# Exploring a minibinder for Protein yippee-like

The target, Protein yippee-like: MSSEAYKMLVCKNCRTLLANEINIESKTFHGQSGPAVLITRVHNITVAKPTQRWMVTGCHVIRWVSCAGCKSAVGWTYVAVDDERQKYKLGKFVLETEQLEKIRPPPLVDCAVY

The starting minibinder, 83 residues long: DENEFEFLFGVDDLSEIGDFFAKLAKKDPKLYLKLAAILKNEKGYIKYIRKSSKYTKKQKKYYIRIFKILRKNYLKYLKKLKQ

Co-folded model of the target and the binder:
């Protein structure tokens, strides 16, 4: 519709599609080595076994998240959180922006598939 | 290594740091003491991270920035304990 269509977020290493900008809930997060985003829906990832981890917001249970295409570490997901104020994070993903590349979706000239 | 605080805990959202140090001291005193020792020695941490071969220049700047924010909050927490 417009040139402001939401961009796709791909793995920087292998360019596998991981997320769409429309699903970013917060941009104030931090990952292991740089800034990160909280995202409600991701694709093409694998997760590690649950592990307990202290965050500045409390002691949570997380699963480390990797790109399914190349196994690069890209973030984590929340399985359990410390208290009521943190529950909004449950089932959502933190992806490190240094591990992502934004790409413009291709034009929809012949797209009729749903 | 003894100065690898960046892997001891996650930052996630600094705007929600709240009572992190009070909570940590109560629930995990061993981790609290280790983190506190690192945060007390600003010059030592900065020297360690700058000499590290593990990190890119960008990562080093990021870790130093996070260290300083955490140290500021830790010193504020200590001041509260004296009151």
């Amino acid at each position: 519709m417009s040139s402001e269509a939401y961009k796709m977020l791909v793995c920087k290493n292998c360019r596998t599609l991981l997320a769409n900008e429309i699903n970013i809930e917060s941009k104030t997060f931090h990952g292991q080595s740089g800034p990160a985003v909280l995202i409600t829906r991701v694709h093409n990832i694998t997760v590690a076994k649950p592990t307990q981890r202290w965050m500045v917001t409390g002691c949570h249970v997380i699963r480390w998240v990797s790109c399914a295409g190349c196994k690069s570490a890209v973030g984590w997901t929340y399985v359990a959180v410390d208290d009521e104020r943190q529950k909004y994070k449950l089932g959502k993903f933190v992806l490190e922006t240094e591990q992502l590349e934004k790409i413009r979706p291709p034009p929809l000239v012949d797209c009729a598939v749903y | 290594d003894e100065n690898e605080f960046e892997f001891l805990f996650g930052v996630d959202d600094l705007s929600e740091i709240g009572d992190f140090f009070a909570k940590l001291a109560k629930k995990d005193p061993k981790l609290y003491l280790k983190l506190a020792a690192i945060l007390k020695n600003e010059k030592g941490y900065i020297k360690y991270i700058r000499k590290s071969s593990k990190y890119t220049k960008k990562q080093k700047k990021y870790y130093i920035r996070i260290f300083k924010i955490l140290r500021k909050n830790y010193l504020k927490y200590l001041k509260k304990l004296k009151q």

A binder loop pairs its backbone with the target's R53 to V56 stretch, while the binder's first two helices gather around target W54, M55 and V56. From that loop, binder D12 hydrogen-bonds to target H30, T57 and Y78 and forms a salt bridge with target K89. Binder helix 4 meets the target's H30 to G34 loop and E98.

All structures and effects here come from computational prediction, and none is measured. Each candidate makes one swap in the incumbent, the best binder so far.

## D19->E

Is binding preserved in the D19->E candidate?

Prediction: Yes, essentially preserved. Neither acid makes steady contact with the target from this loop position, so the extra length probably has nothing to reach. The starting design remains the incumbent.

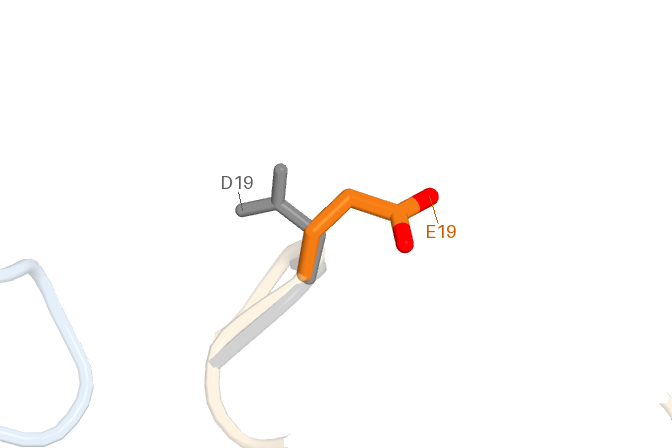
D19->E, with the old side chain gray and the new orange; target residues, blue in close-ups, are too distant to appear here. In every panel, a dashed line is a polar contact in that particular model; the description keeps to bonds found in a majority of the models.

## F20->H

How does F20->H change affinity?

Prediction: It probably lowers it sharply. In helix 1, F20 rests against target M55 and V56. Histidine meets V56 and T57 instead, and binder K23 and K27 lose touch with target W54. A smaller, more polar ring seems to suit this hydrophobic patch poorly, and F20 stays.

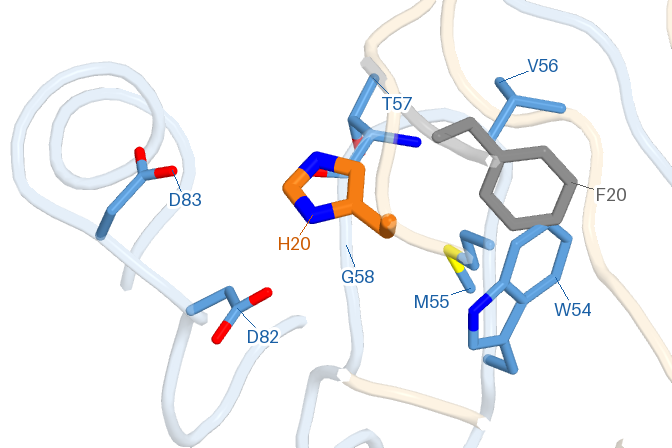
F20->H beside target W54, M55, V56 and T57.

## F20->R

True or false: F20->R would boost affinity.

Prediction: False; affinity falls steeply. Arginine forms a salt bridge with target D83 and a hydrogen bond to the T57 backbone, but gives up M55 and V56. The polar contacts apparently cannot repay the lost hydrophobic packing, and the swap is dropped.

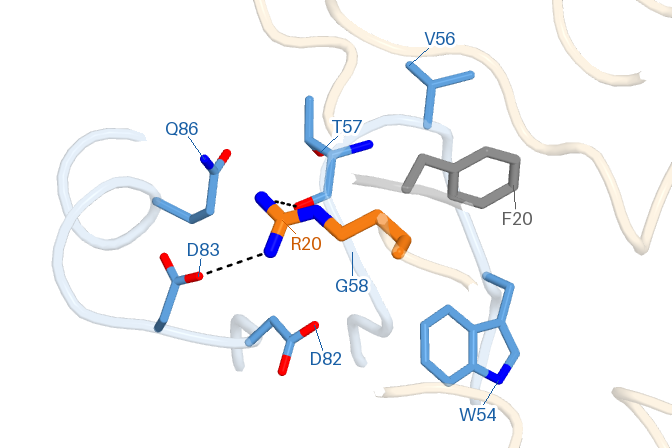
F20->R with target V56, T57 and D83.

## Y63->K

What is the verdict on Y63->K?

Prediction: Beneficial, and this candidate becomes the incumbent. On helix 4, lysine keeps tyrosine's hydrogen bond to the target Q32 backbone and its contact with S33, though not its packing against Q32. Binder I66 now meets target H30, and target E98 trades binder K58 for a hydrogen bond with Q59. The gain may come from the helix settling differently.

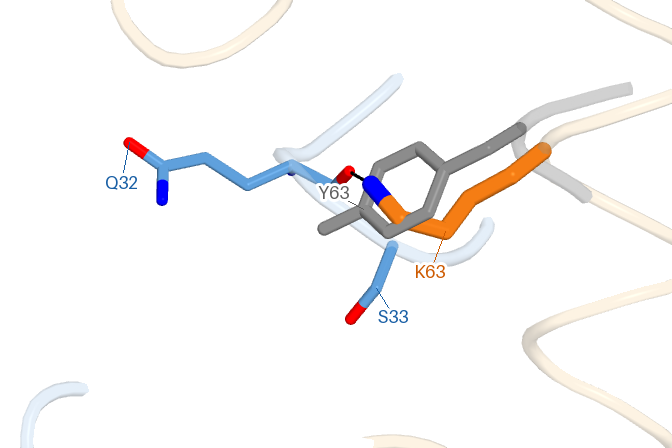
Y63->K beside target Q32 and S33.

## K23->R

Does binding survive K23->R?

Prediction: Yes, at about the same level. Arginine retains this helix 1 position's salt bridges to target D82 and D83, but leaves W54 and approaches the positive R85. Binder K58 regains its bridge to target E98. These shifts may offset one another, and the incumbent stands.

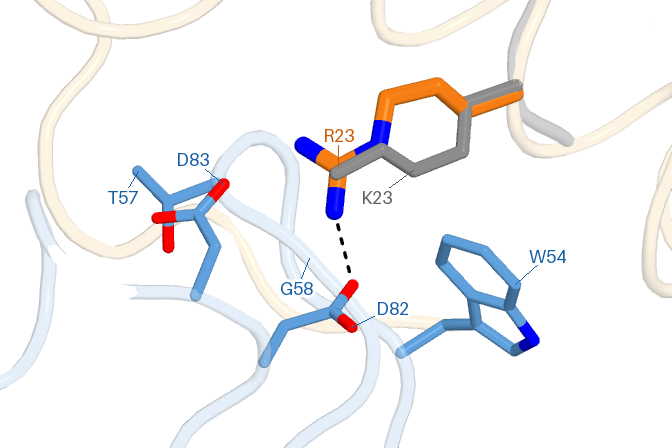
K23->R with target W54, D82 and D83.

## S15->P

What does S15->P do to affinity?

Prediction: It probably leaves it unchanged. The loop serine has no steady target partner. Proline touches target T28, while binder L14 loses target H30, seemingly an even exchange. Serine stays.

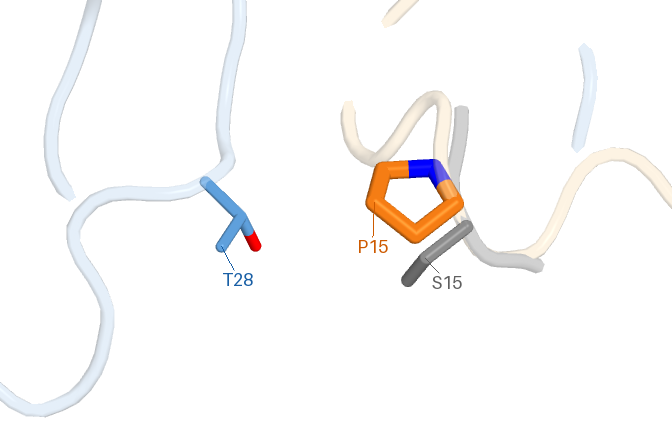
S15->P next to target T28.

## L24->E

True or false: L24->E would strengthen binding.

Prediction: False; binding is much weaker. L24, in helix 1, lies against target W54, whereas glutamate only grazes target G58. Binder E6 and F9 also lose their backbone hydrogen bonds to target R53. Placing a charge in this hydrophobic cluster probably displaces the binder, and leucine is retained.

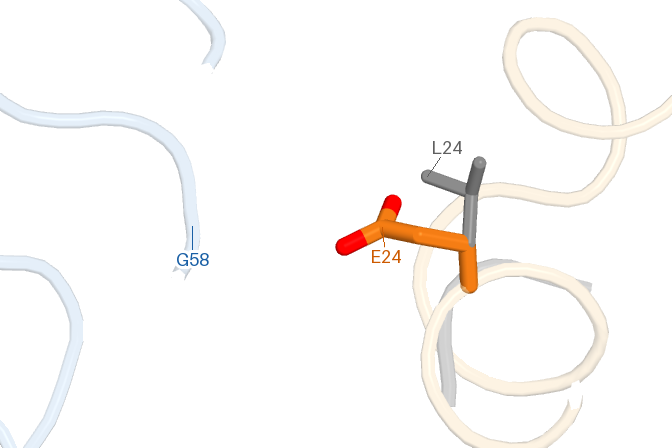
L24->E near target G58, with the old binder overlaid on the new pose.

## F20->W

How should we judge F20->W?

Prediction: Detrimental. Tryptophan keeps target V56 but loses M55. The binder loop also rearranges: E6 and F9 lose backbone bonds to target R53, and V11 replaces G10 in pairing with target V56. Together with histidine and arginine, this suggests that the site prefers both the size and the nonpolar character of phenylalanine, which stays.

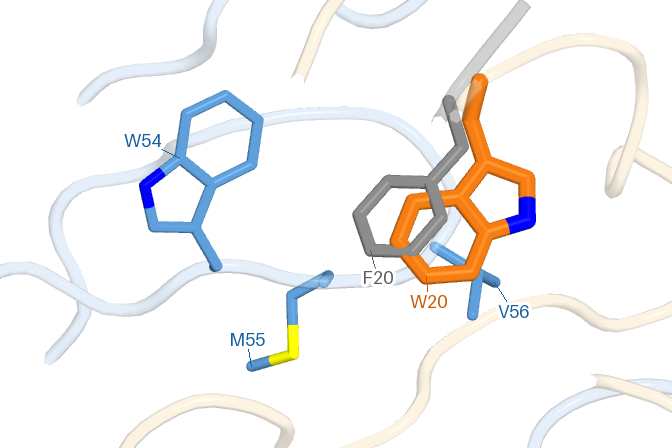
F20->W against target W54, M55 and V56.

## V11->N

Is binding maintained with V11->N?

Prediction: No, it is reduced. Valine in the binder loop packs against target H30, while asparagine merely brushes target H30, G31 and V56. A polar amide is probably a poor substitute for that compact hydrophobic contact. The incumbent holds.

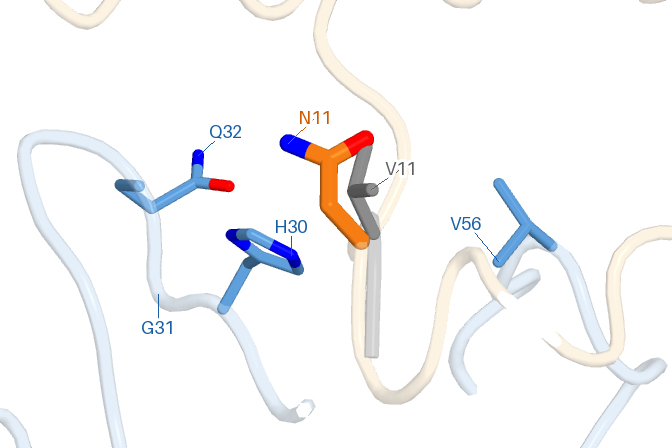
V11->N among target H30, G31 and V56.

## K58->R

How does affinity respond to K58->R?

Prediction: It probably stays level. In the incumbent, this helix 4 lysine scarcely reaches target E98, while arginine forms a salt bridge with it. Competition from water may make that bridge worth little, and the swap is not kept.

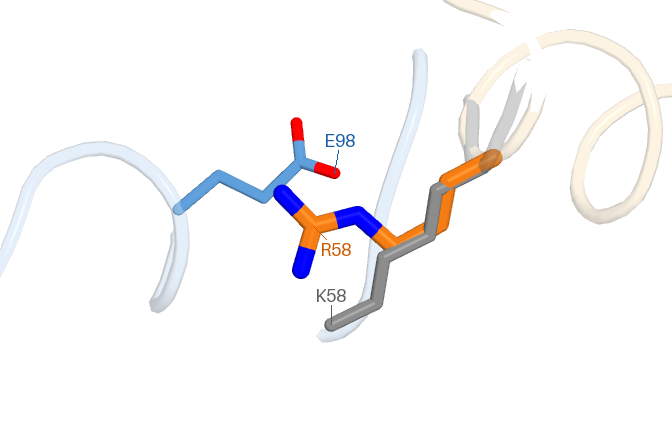
K58->R facing target E98.

## K27->E

True or false: K27->E would raise affinity.

Prediction: False; affinity stays about level. Both side chains lean on target W54 from helix 1. Glutamate sits near the like-charged target D82, and binder K23 loses its bridge to D83, so packing may matter more than charge here. The incumbent keeps K27.

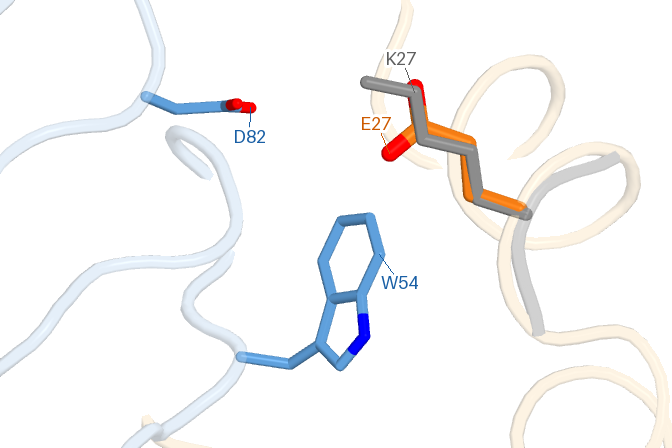
K27->E beside target W54 and D82.

## L31->Y

What is the verdict on L31->Y?

Prediction: Detrimental, so leucine stays. Either residue contacts target W54 from helix 2. Binder F20 and D28 gain interactions with that tryptophan, but hydrogen bonds from binder E6 to target R53 and binder Q59 to target E98 disappear. The bulkier ring may shift the fit, though these mixed changes leave the cause unclear.

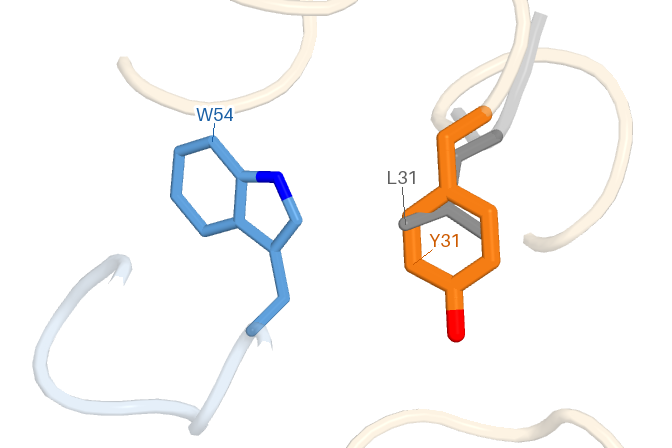
L31->Y against target W54.

## K23->Y

Does the K23->Y candidate preserve binding?

Prediction: Yes, essentially. Tyrosine keeps contact with target W54 and replaces the salt bridges to D82 and D83 with packing and a hydrogen bond to D82. Binder F20 loses target M55. Positive charge appears dispensable at position 23, but the incumbent is unchanged.

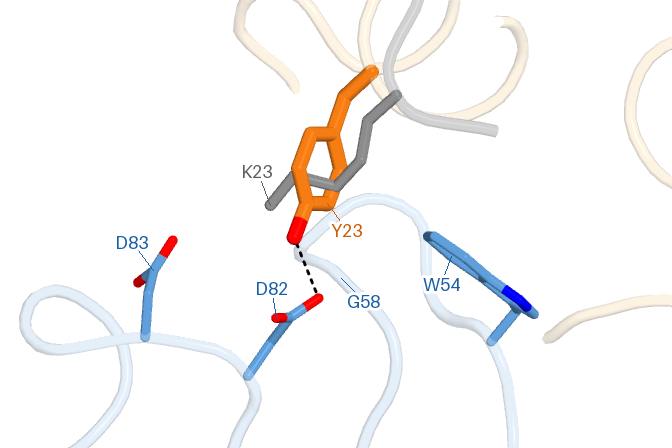
K23->Y with target W54, D82 and D83.

## F9->I

How does F9->I change affinity?

Prediction: It probably raises it, and the swap joins Y63->K in a new incumbent. Both loop residues make a backbone hydrogen bond to target R53 and pack against W54, so the contacts do not explain the gain. One possibility is that beta-branched isoleucine favors the extended backbone needed alongside a strand.

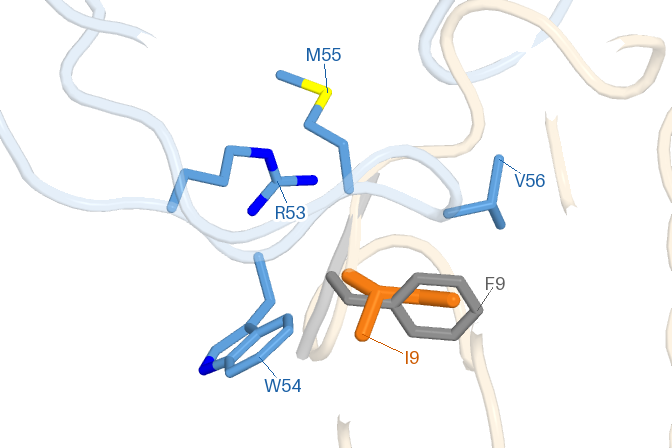
F9->I alongside target R53, W54, M55 and V56.

## E6->L

True or false: E6->L would boost affinity.

Prediction: False; affinity drops greatly. The backbone of loop residue E6 bonds to target R53, whereas leucine just skims target Q32. Binder G10 loses its backbone pairing with target W54 and V56, although binder V11 picks up V56. The loop appears to slip out of alignment, and E6 is kept.

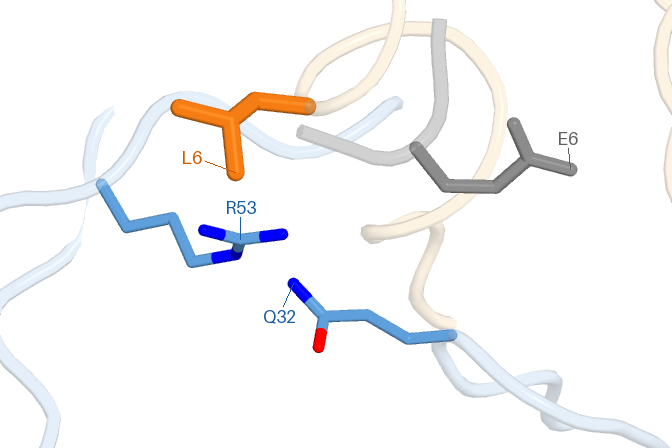
E6->L with target Q32 and R53.

## D13->E

Where does the verdict fall on D13->E?

Prediction: Neutral. Both acids touch target F29 from the binder loop. Glutamate adds a hydrogen bond to target Y88 and a salt bridge to K89, but binder E16 loses those same partners and turns to target T57 and R85. This looks like a redistribution of contacts, and the incumbent stands.

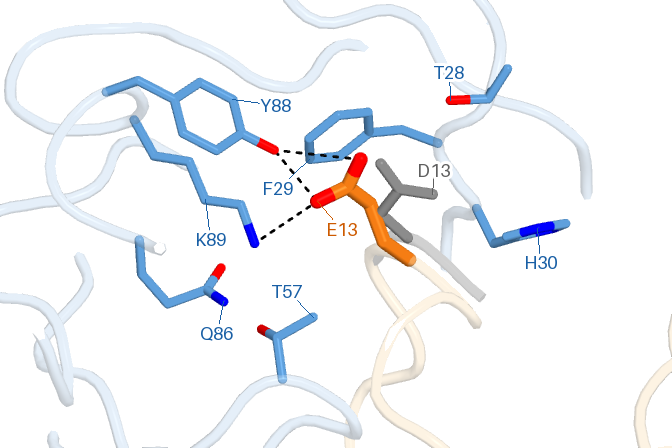
D13->E among target F29, T57, Y88 and K89.

## Y62->Q

Is binding preserved with Y62->Q?

Prediction: No, it weakens. From helix 4, tyrosine spreads across target H30, S33, G34 and P35, hydrogen-bonding to H30 and the G34 backbone. Glutamine retains only the packing against G34. The broad ring and its hydroxyl probably fit this loop better than a flexible amide, and Y62 stays.

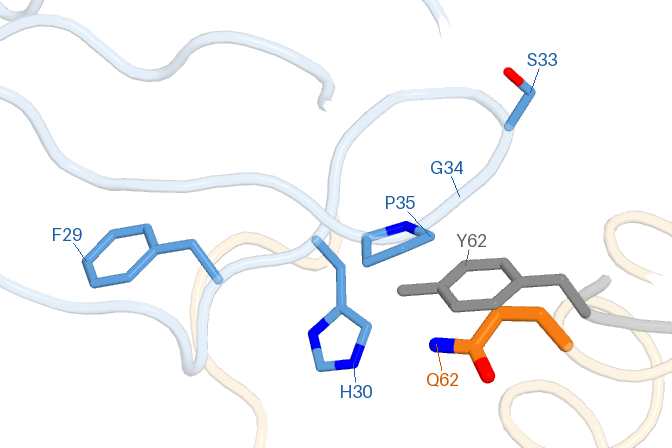
Y62->Q beside target H30, S33, G34 and P35.

## The resulting design

The best design carries Y63->K and F9->I. It is predicted to be far better than the start, and its interface is modelled with confidence.

Its sequence: DENEFEFLIGVDDLSEIGDFFAKLAKKDPKLYLKLAAILKNEKGYIKYIRKSSKYTKKQKKYKIRIFKILRKNYLKYLKKLKQ

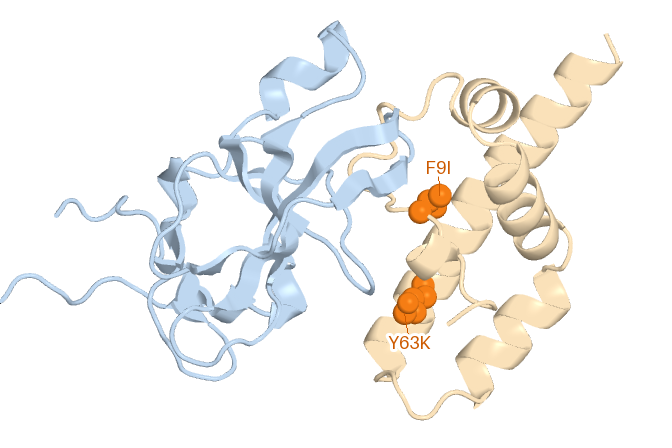
The final complex, with the target pale blue, the binder pale orange, and the side chains from F9->I and Y63->K as orange spheres.

## What this target wants

The predictions favor closely fitted hydrophobic side chains around target W54, M55 and V56: on the binder, phenylalanine at 20, leucine at 24 and 31, and isoleucine at 9. They also favor a binder loop aligned with the target's R53 to V56 stretch, with E6 retained and G10 pairing its backbone. Binder D12 is richly connected, though no swap tests it.

Along the target's H30 to P35 loop, the preferred binder residues are valine at 11, tyrosine at 62 and lysine at 63. Binder positions 13, 15, 19, 23, 27 and 58 tolerate the swaps tried, and a new salt bridge alone promises no gain in predicted affinity.

The predictions argue against polar or charged replacements at binder 11, 20 and 24, bulkier side chains at 20 and 31, removing the ring at 62, and swaps that pull the loop's backbone out of step with the target.